Scientist: What surface does this minibinder cover on the Burkholderiaceae anti-anti-sigma regulatory factor?

The target: MTTAITVPIDIPMTIYHAAELKDVLLASIEEATHVRFDLSAVSEIDCAGAQLLFAARRSADERRHACEFVAASEGLRATLTLLGLGGMLAGGDSSAAVVPELERATS

The 70-residue starting binder: MSVKELFEKAEEKAEGMPMKDLAEAMAEISDELLEKAEEKGDEEKIKRLEEEFRKTAEILLGFIEKENNN

Colleague: A largely hydrophobic patch of helices and adjoining loops, met by the binder's second and third helices. All structures and effects here are computed predictions, untested by experiment.

Scientist: The first candidate makes binder substitutions F53M and F63M in helix 3. Phe53 lies against target Cys47 and Gln51, Phe63 against target Ile15 and Tyr16. What happens?

Colleague: Predicted binding is much stronger, making this the baseline, the design we build on. Met53 keeps both partners, Met63 keeps Tyr16, and binder Leu22 gains target Leu52. Flexible chains may fit better than rings, though either substitution could be responsible.

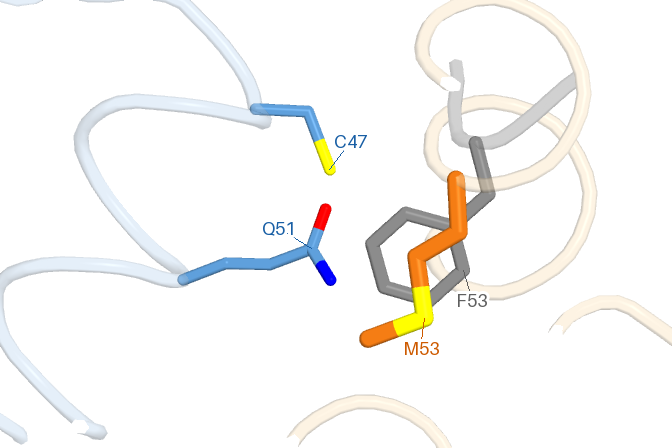
F53M beside target Cys47 and Gln51, with the old side chain gray, the new orange and target residues blue. The close-ups each come from a single predicted structure, whose polar contacts are dashed; the description keeps to bonds found in a majority of the models.

Scientist: And I29Q with T56H? Ile29, in helix 2, touches target Gln51, Phe54 and Ala55; Thr56, in helix 3, touches target Ile15 and Ala48.

Colleague: That candidate is predicted to bind far more weakly, so the baseline stays. No reliable pose emerges to explain why.

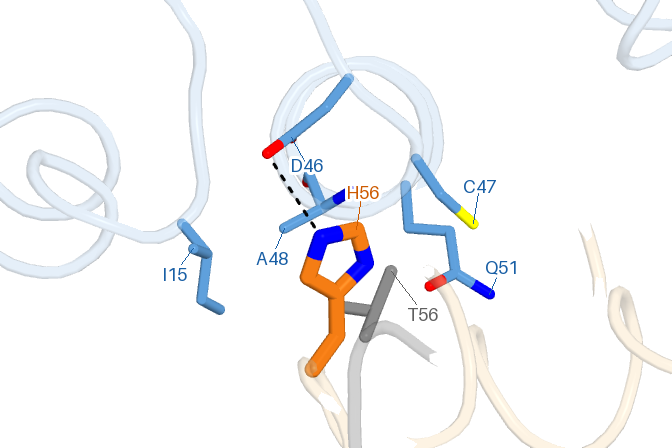
T56H near target Ile15, Asp46 and Ala48.

Scientist: What about A25L, in helix 2, where alanine touches target Lys22?

Colleague: It is predicted to bind much more tightly and becomes the baseline. Leucine keeps Lys22 and reaches target Ala55, probably filling space that alanine leaves empty. Binder Glu28 also gains a salt bridge to target Arg58.

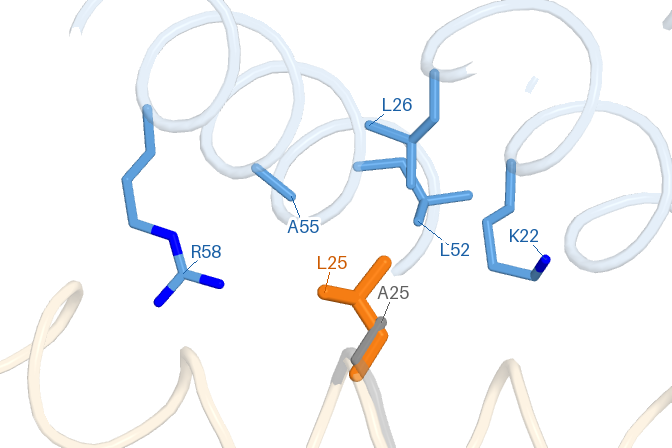
A25L among target Lys22, Leu52 and Ala55.

Scientist: Then R48E with M63H, in helix 3? Arg48 grazes target Leu82 and Leu83, while Met63 rests on target Tyr16.

Colleague: Predicted binding is far weaker. Glu48 only brushes Leu82, and His63 has no lasting partner. Losing the Tyr16 packing may matter, as may the charge reversal.

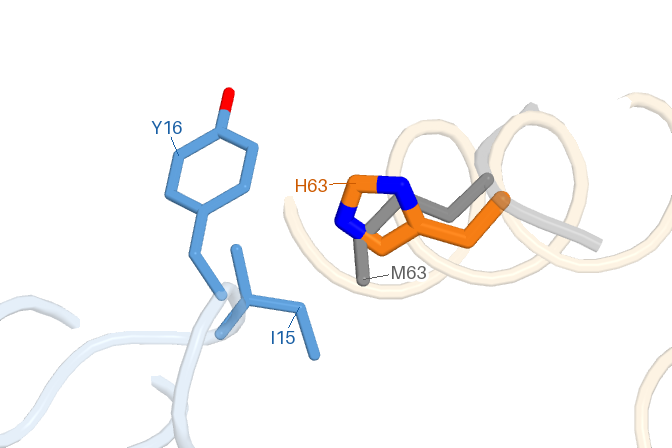
M63H near target Ile15 and Tyr16.

Scientist: How do I29V and K45L fare? Ile29 now touches target Gln51, Phe54, Ala55 and Arg58; Lys45, in helix 3, touches target Gly84.

Colleague: Predicted binding is stronger, and both join the baseline. Val29 keeps all but Arg58, Leu45 adds target Leu83, and binder Arg48 hydrogen-bonds to the backbone of target Leu82. Leucine plausibly suits those nonpolar neighbours, but neither substitution is assessed alone.

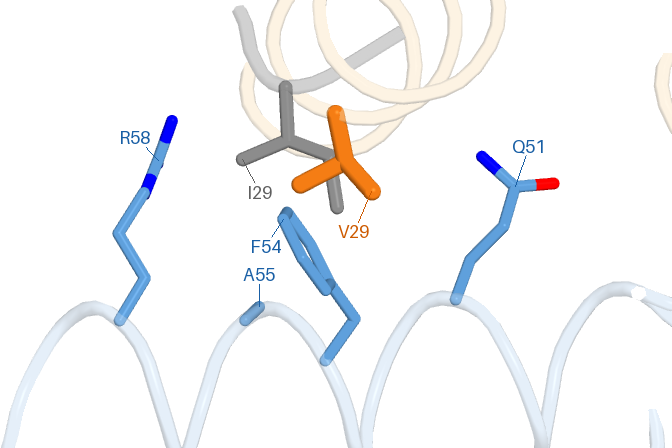
I29V beside target Gln51, Phe54 and Ala55.

Scientist: Binder Glu52, in helix 3, lies against target Cys47 and Leu83. What does E52Y do?

Colleague: Predicted binding is about the same, so glutamate stays. Tyrosine touches the same residues, suggesting the charge is not essential.

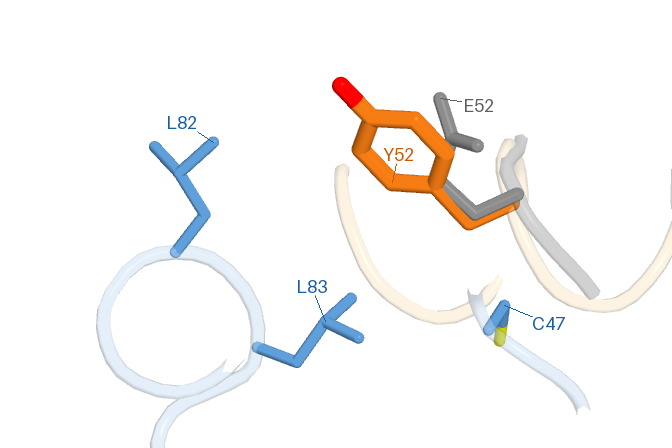
E52Y beside target Cys47 and Leu83.

Scientist: And L22M with R48E? Leu22, in helix 2, meets target Ala18, Ala19, Lys22 and Leu52; Arg48 touches target Leu82 and bonds to its backbone.

Colleague: The pair is predicted to bind more weakly. Met22 loses Leu52, and glutamate cannot donate arginine's hydrogen bond. Either loss could account for it.

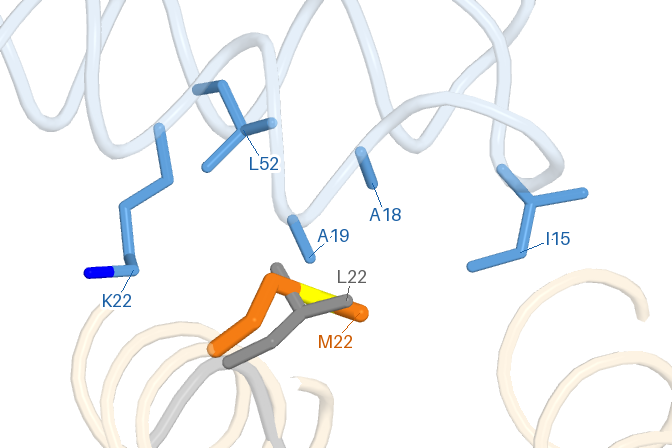
L22M among target Ala18, Ala19, Lys22 and Leu52.

Scientist: What about L33F with E52I? Leu33, in helix 2, contacts target Phe54 and Leu85, and Glu52 contacts target Cys47 and Leu83.

Colleague: Much weaker binding is predicted. The binder's placement is too uncertain for contacts to supply a reason.

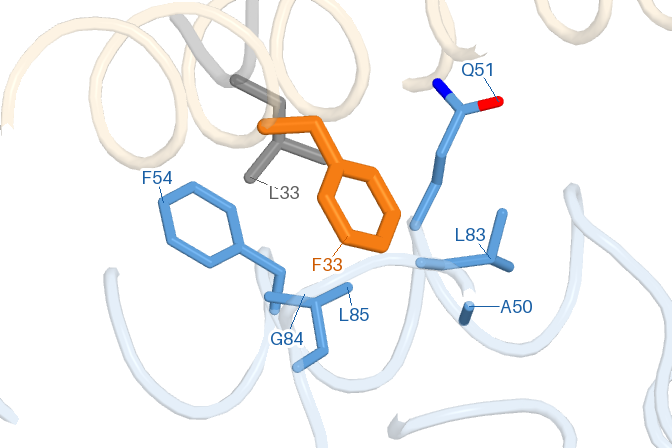
L33F laid onto the baseline pose, near target Phe54 and Leu85.

Scientist: Take L22F with L25M. Leu22 occupies the site around target Ala18 and Leu52, and Leu25 touches target Lys22 and Ala55.

Colleague: This is predicted to bind far more weakly. Phe22 adds target Ile15 and Met25 adds target Leu52, but binder Met26 loses Ile15 and its backbone hydrogen bond with target Gln51. The ring may be displacing Met26.

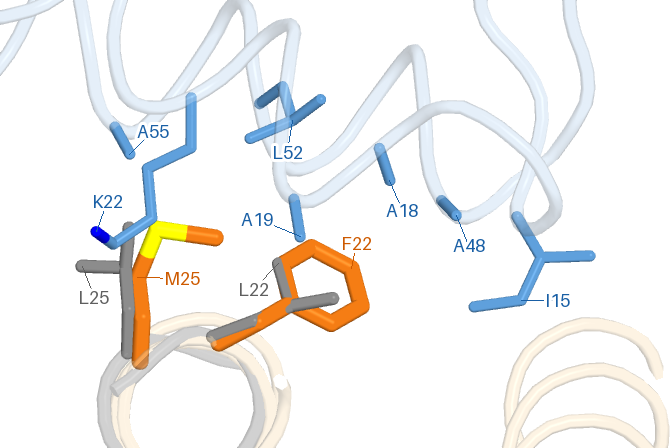
L22F and L25M among target Ile15, Lys22, Leu52 and Ala55.

Scientist: And L22W alone, at that same site?

Colleague: Again, predicted binding is much weaker. Tryptophan reaches target Ile15 and Ala48, while binder Met26 loses both, along with its hydrogen bond. A large ring apparently competes with its own neighbour for the surface.

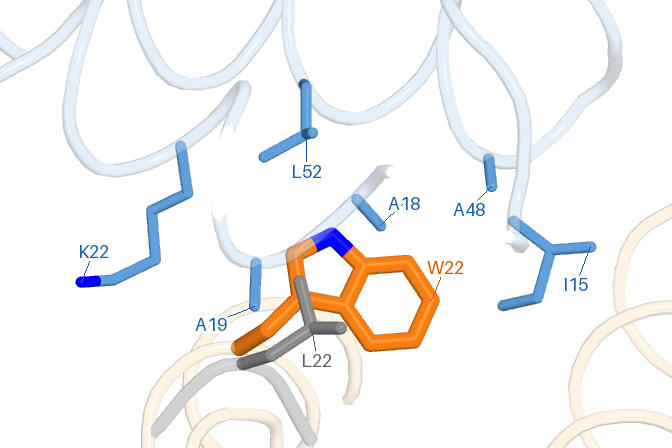
L22W near target Ile15, Ala48 and Leu52.

Scientist: What of D31E with L34V? Neither helix 2 residue has a steady target partner.

Colleague: Predicted binding is essentially unchanged, and the baseline stands. The replacements make no lasting contact either, which probably explains it.

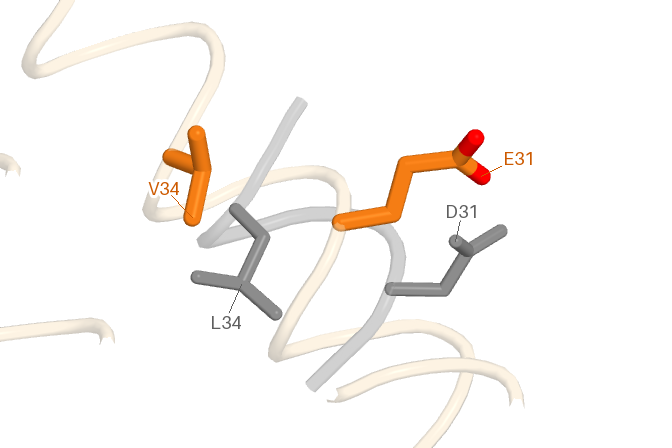
D31E and L34V, with no target residue close enough to draw.

Scientist: Consider L25M with L60R. Leu25 touches target Lys22 and Ala55; Leu60, in helix 3, touches target Ile15.

Colleague: The candidate is predicted to bind much more weakly. Both positions keep their partners, though binder Leu22 loses target Leu52. A charge beside nonpolar Ile15 may be costly, but Met25 could contribute.

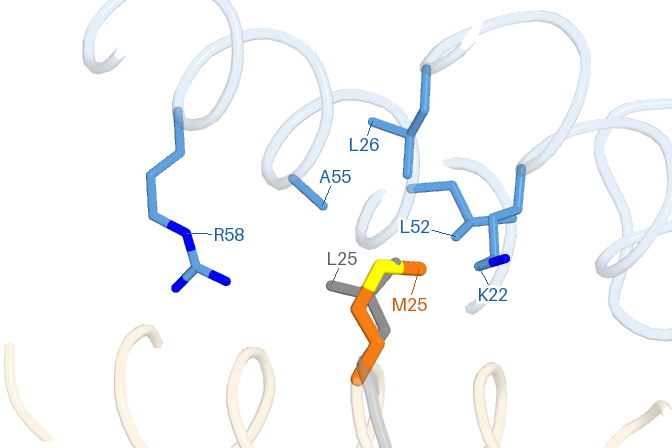
L25M beside target Lys22 and Ala55.

Scientist: How about M53N, where methionine lies against target Cys47 and Gln51?

Colleague: Predicted binding is weaker. Asparagine hydrogen-bonds to Gln51 but gives up the packing, and binder Met26 loses its own bond to Gln51. The new polar contact seems a poor trade.

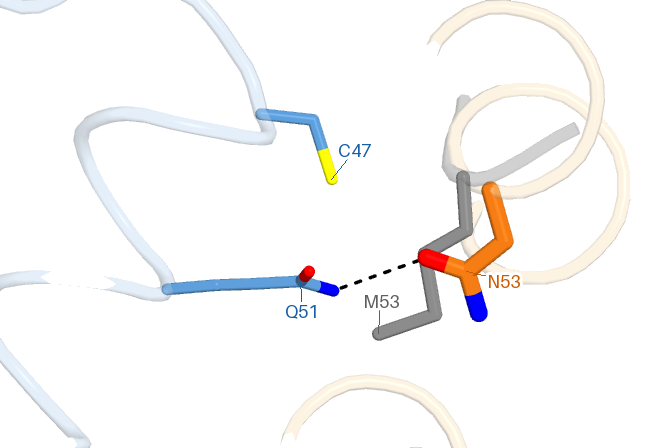
M53N beside target Cys47 and Gln51.

Scientist: And L22A with E28A? Leu22 spans target Ala18, Ala19, Lys22 and Leu52, and Glu28 pairs with target Arg58.

Colleague: Weaker binding is predicted. Ala22 reaches only Ala18, and Ala28 cannot form the salt bridge. A new bridge from binder Asp21 to target Lys22 apparently does not compensate.

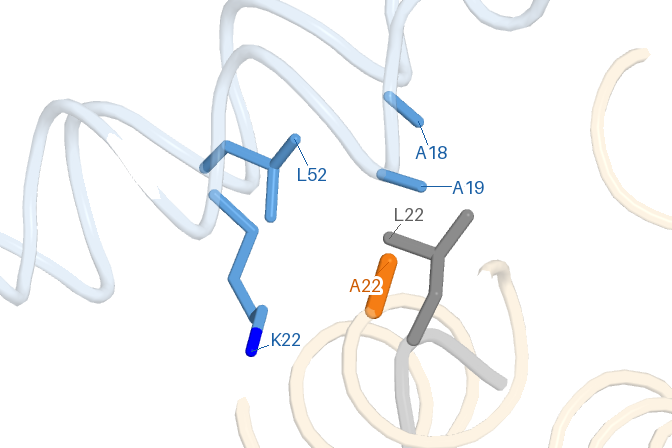
L22A near target Ala18, Lys22 and Leu52.

Scientist: What about L22H at that site, together with L49V? Leu49, in helix 3, rests on target Leu83.

Colleague: Predicted binding is far weaker, with no dependable pose. Histidine is more polar and valine shorter than leucine, so poorer hydrophobic packing is a guess.

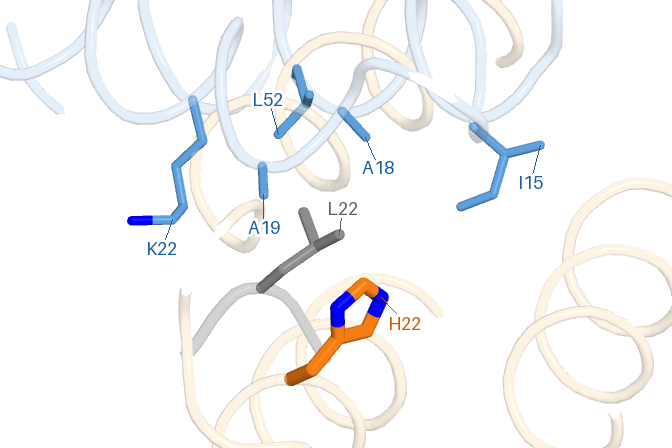
L22H laid onto the baseline pose, near target Ala18 and Leu52.

Scientist: Suppose that same Leu22 gets L22W, alongside I59R. Ile59, in helix 3, touches target Ile15 and Tyr16.

Colleague: It is predicted to bind much more weakly. Arg59 loses Tyr16, and binder Met26 sheds the same contacts as with L22W alone. Tryptophan may suffice to explain this, leaving arginine's effect unclear.

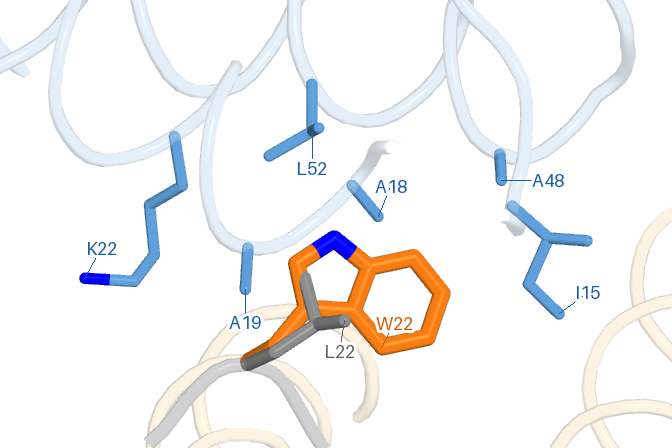
L22W among target Ala18, Lys22, Ala48 and Leu52.

Scientist: Then V29Y with S30L? Val29 sits against target Gln51, Phe54 and Ala55, and Ser30 grazes Gln51.

Colleague: Predicted binding is much weaker. Tyr29 leaves Gln51, meets target Arg58 and hydrogen-bonds to target Glu62, while binder Glu28 loses its salt bridge. Leu30 still only grazes Gln51. Tyrosine may be too bulky here.

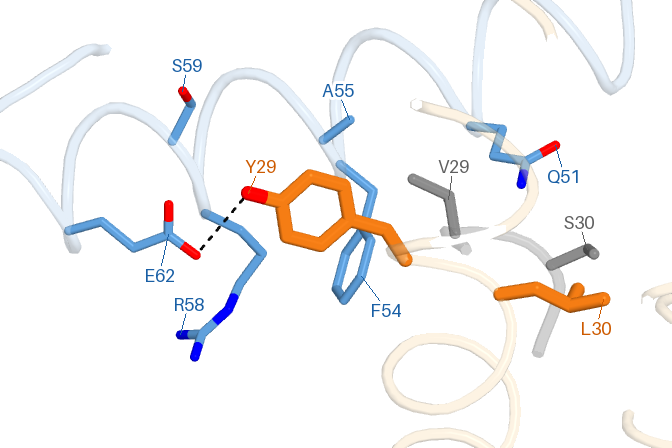
V29Y and S30L near target Gln51, Arg58 and Glu62.

Scientist: How do K36H and E52F do? Lys36, in helix 2, touches target Phe54; Glu52 touches target Cys47 and Leu83.

Colleague: Far weaker binding is predicted, without a trustworthy pose. Since tyrosine is tolerated at binder position 52, ring size alone seems an unlikely cause.

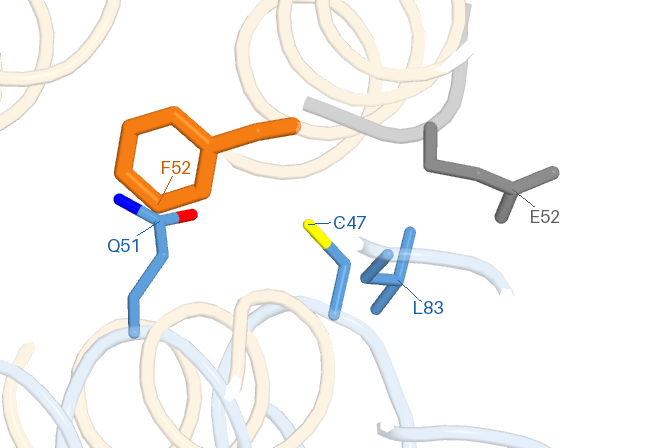
E52F laid onto the baseline pose, near target Cys47 and Leu83.

Scientist: And V29Q with T56H? Val29 contacts target Gln51, Phe54 and Ala55, and Thr56 contacts target Ile15 and Ala48.

Colleague: This pair is predicted to bind far more weakly. His56 hydrogen-bonds to target Asp46 and the Ala48 backbone, but Gln29 loses Gln51. Binder Glu28, Glu52 and Leu60 also lose contacts, suggesting the new bonds come at the expense of the wider fit.

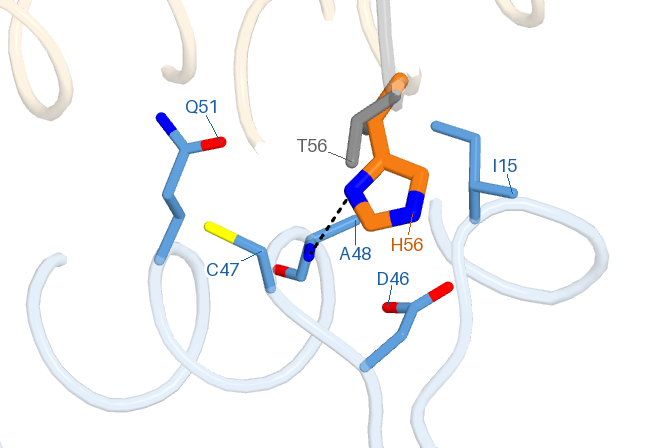
T56H beside target Ile15, Asp46, Cys47 and Ala48.

Scientist: Which design ranks best overall?

Colleague: The baseline carrying A25L, I29V, K45L, F53M and F63M. It is predicted to bind much more tightly than the start, with a confidently modelled interface.

Its sequence: MSVKELFEKAEEKAEGMPMKDLAELMAEVSDELLEKAEEKGDEELIKRLEEEMRKTAEILLGMIEKENNN

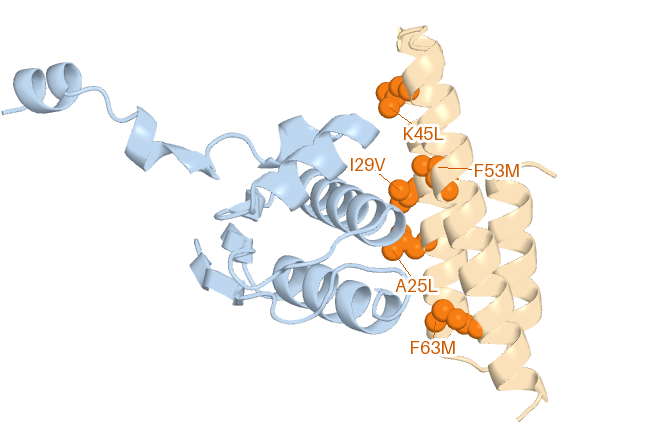
The final complex, target pale blue and binder pale orange, with side chains that differ from the start as orange spheres.

Scientist: So what does this target want from a binder?

Colleague: The predictions favor moderately sized nonpolar side chains. On binder helix 2, that means leucines at 22 and 25, Met26 against target Ile15 and Ala48, and Val29 and Leu33 on target Phe54. On helix 3, Leu45 and Leu49 meet target Leu83, Met53 covers target Cys47 and Gln51, and Thr56, Ile59, Leu60 and Met63 line the target's Ile15 and Tyr16 loop. Binder Glu28 and Glu32 pair with target Arg58, and binder Arg48 bonds to the target's Leu82 backbone.

They disfavor large rings at binder position 22 and asparagine at 53. Candidates with glutamine or tyrosine at 29, glutamate at 48, or histidine or arginine facing that loop also rank lower, though only paired substitutions support this. Above all, the predictions favor adding contacts without displacing existing ones.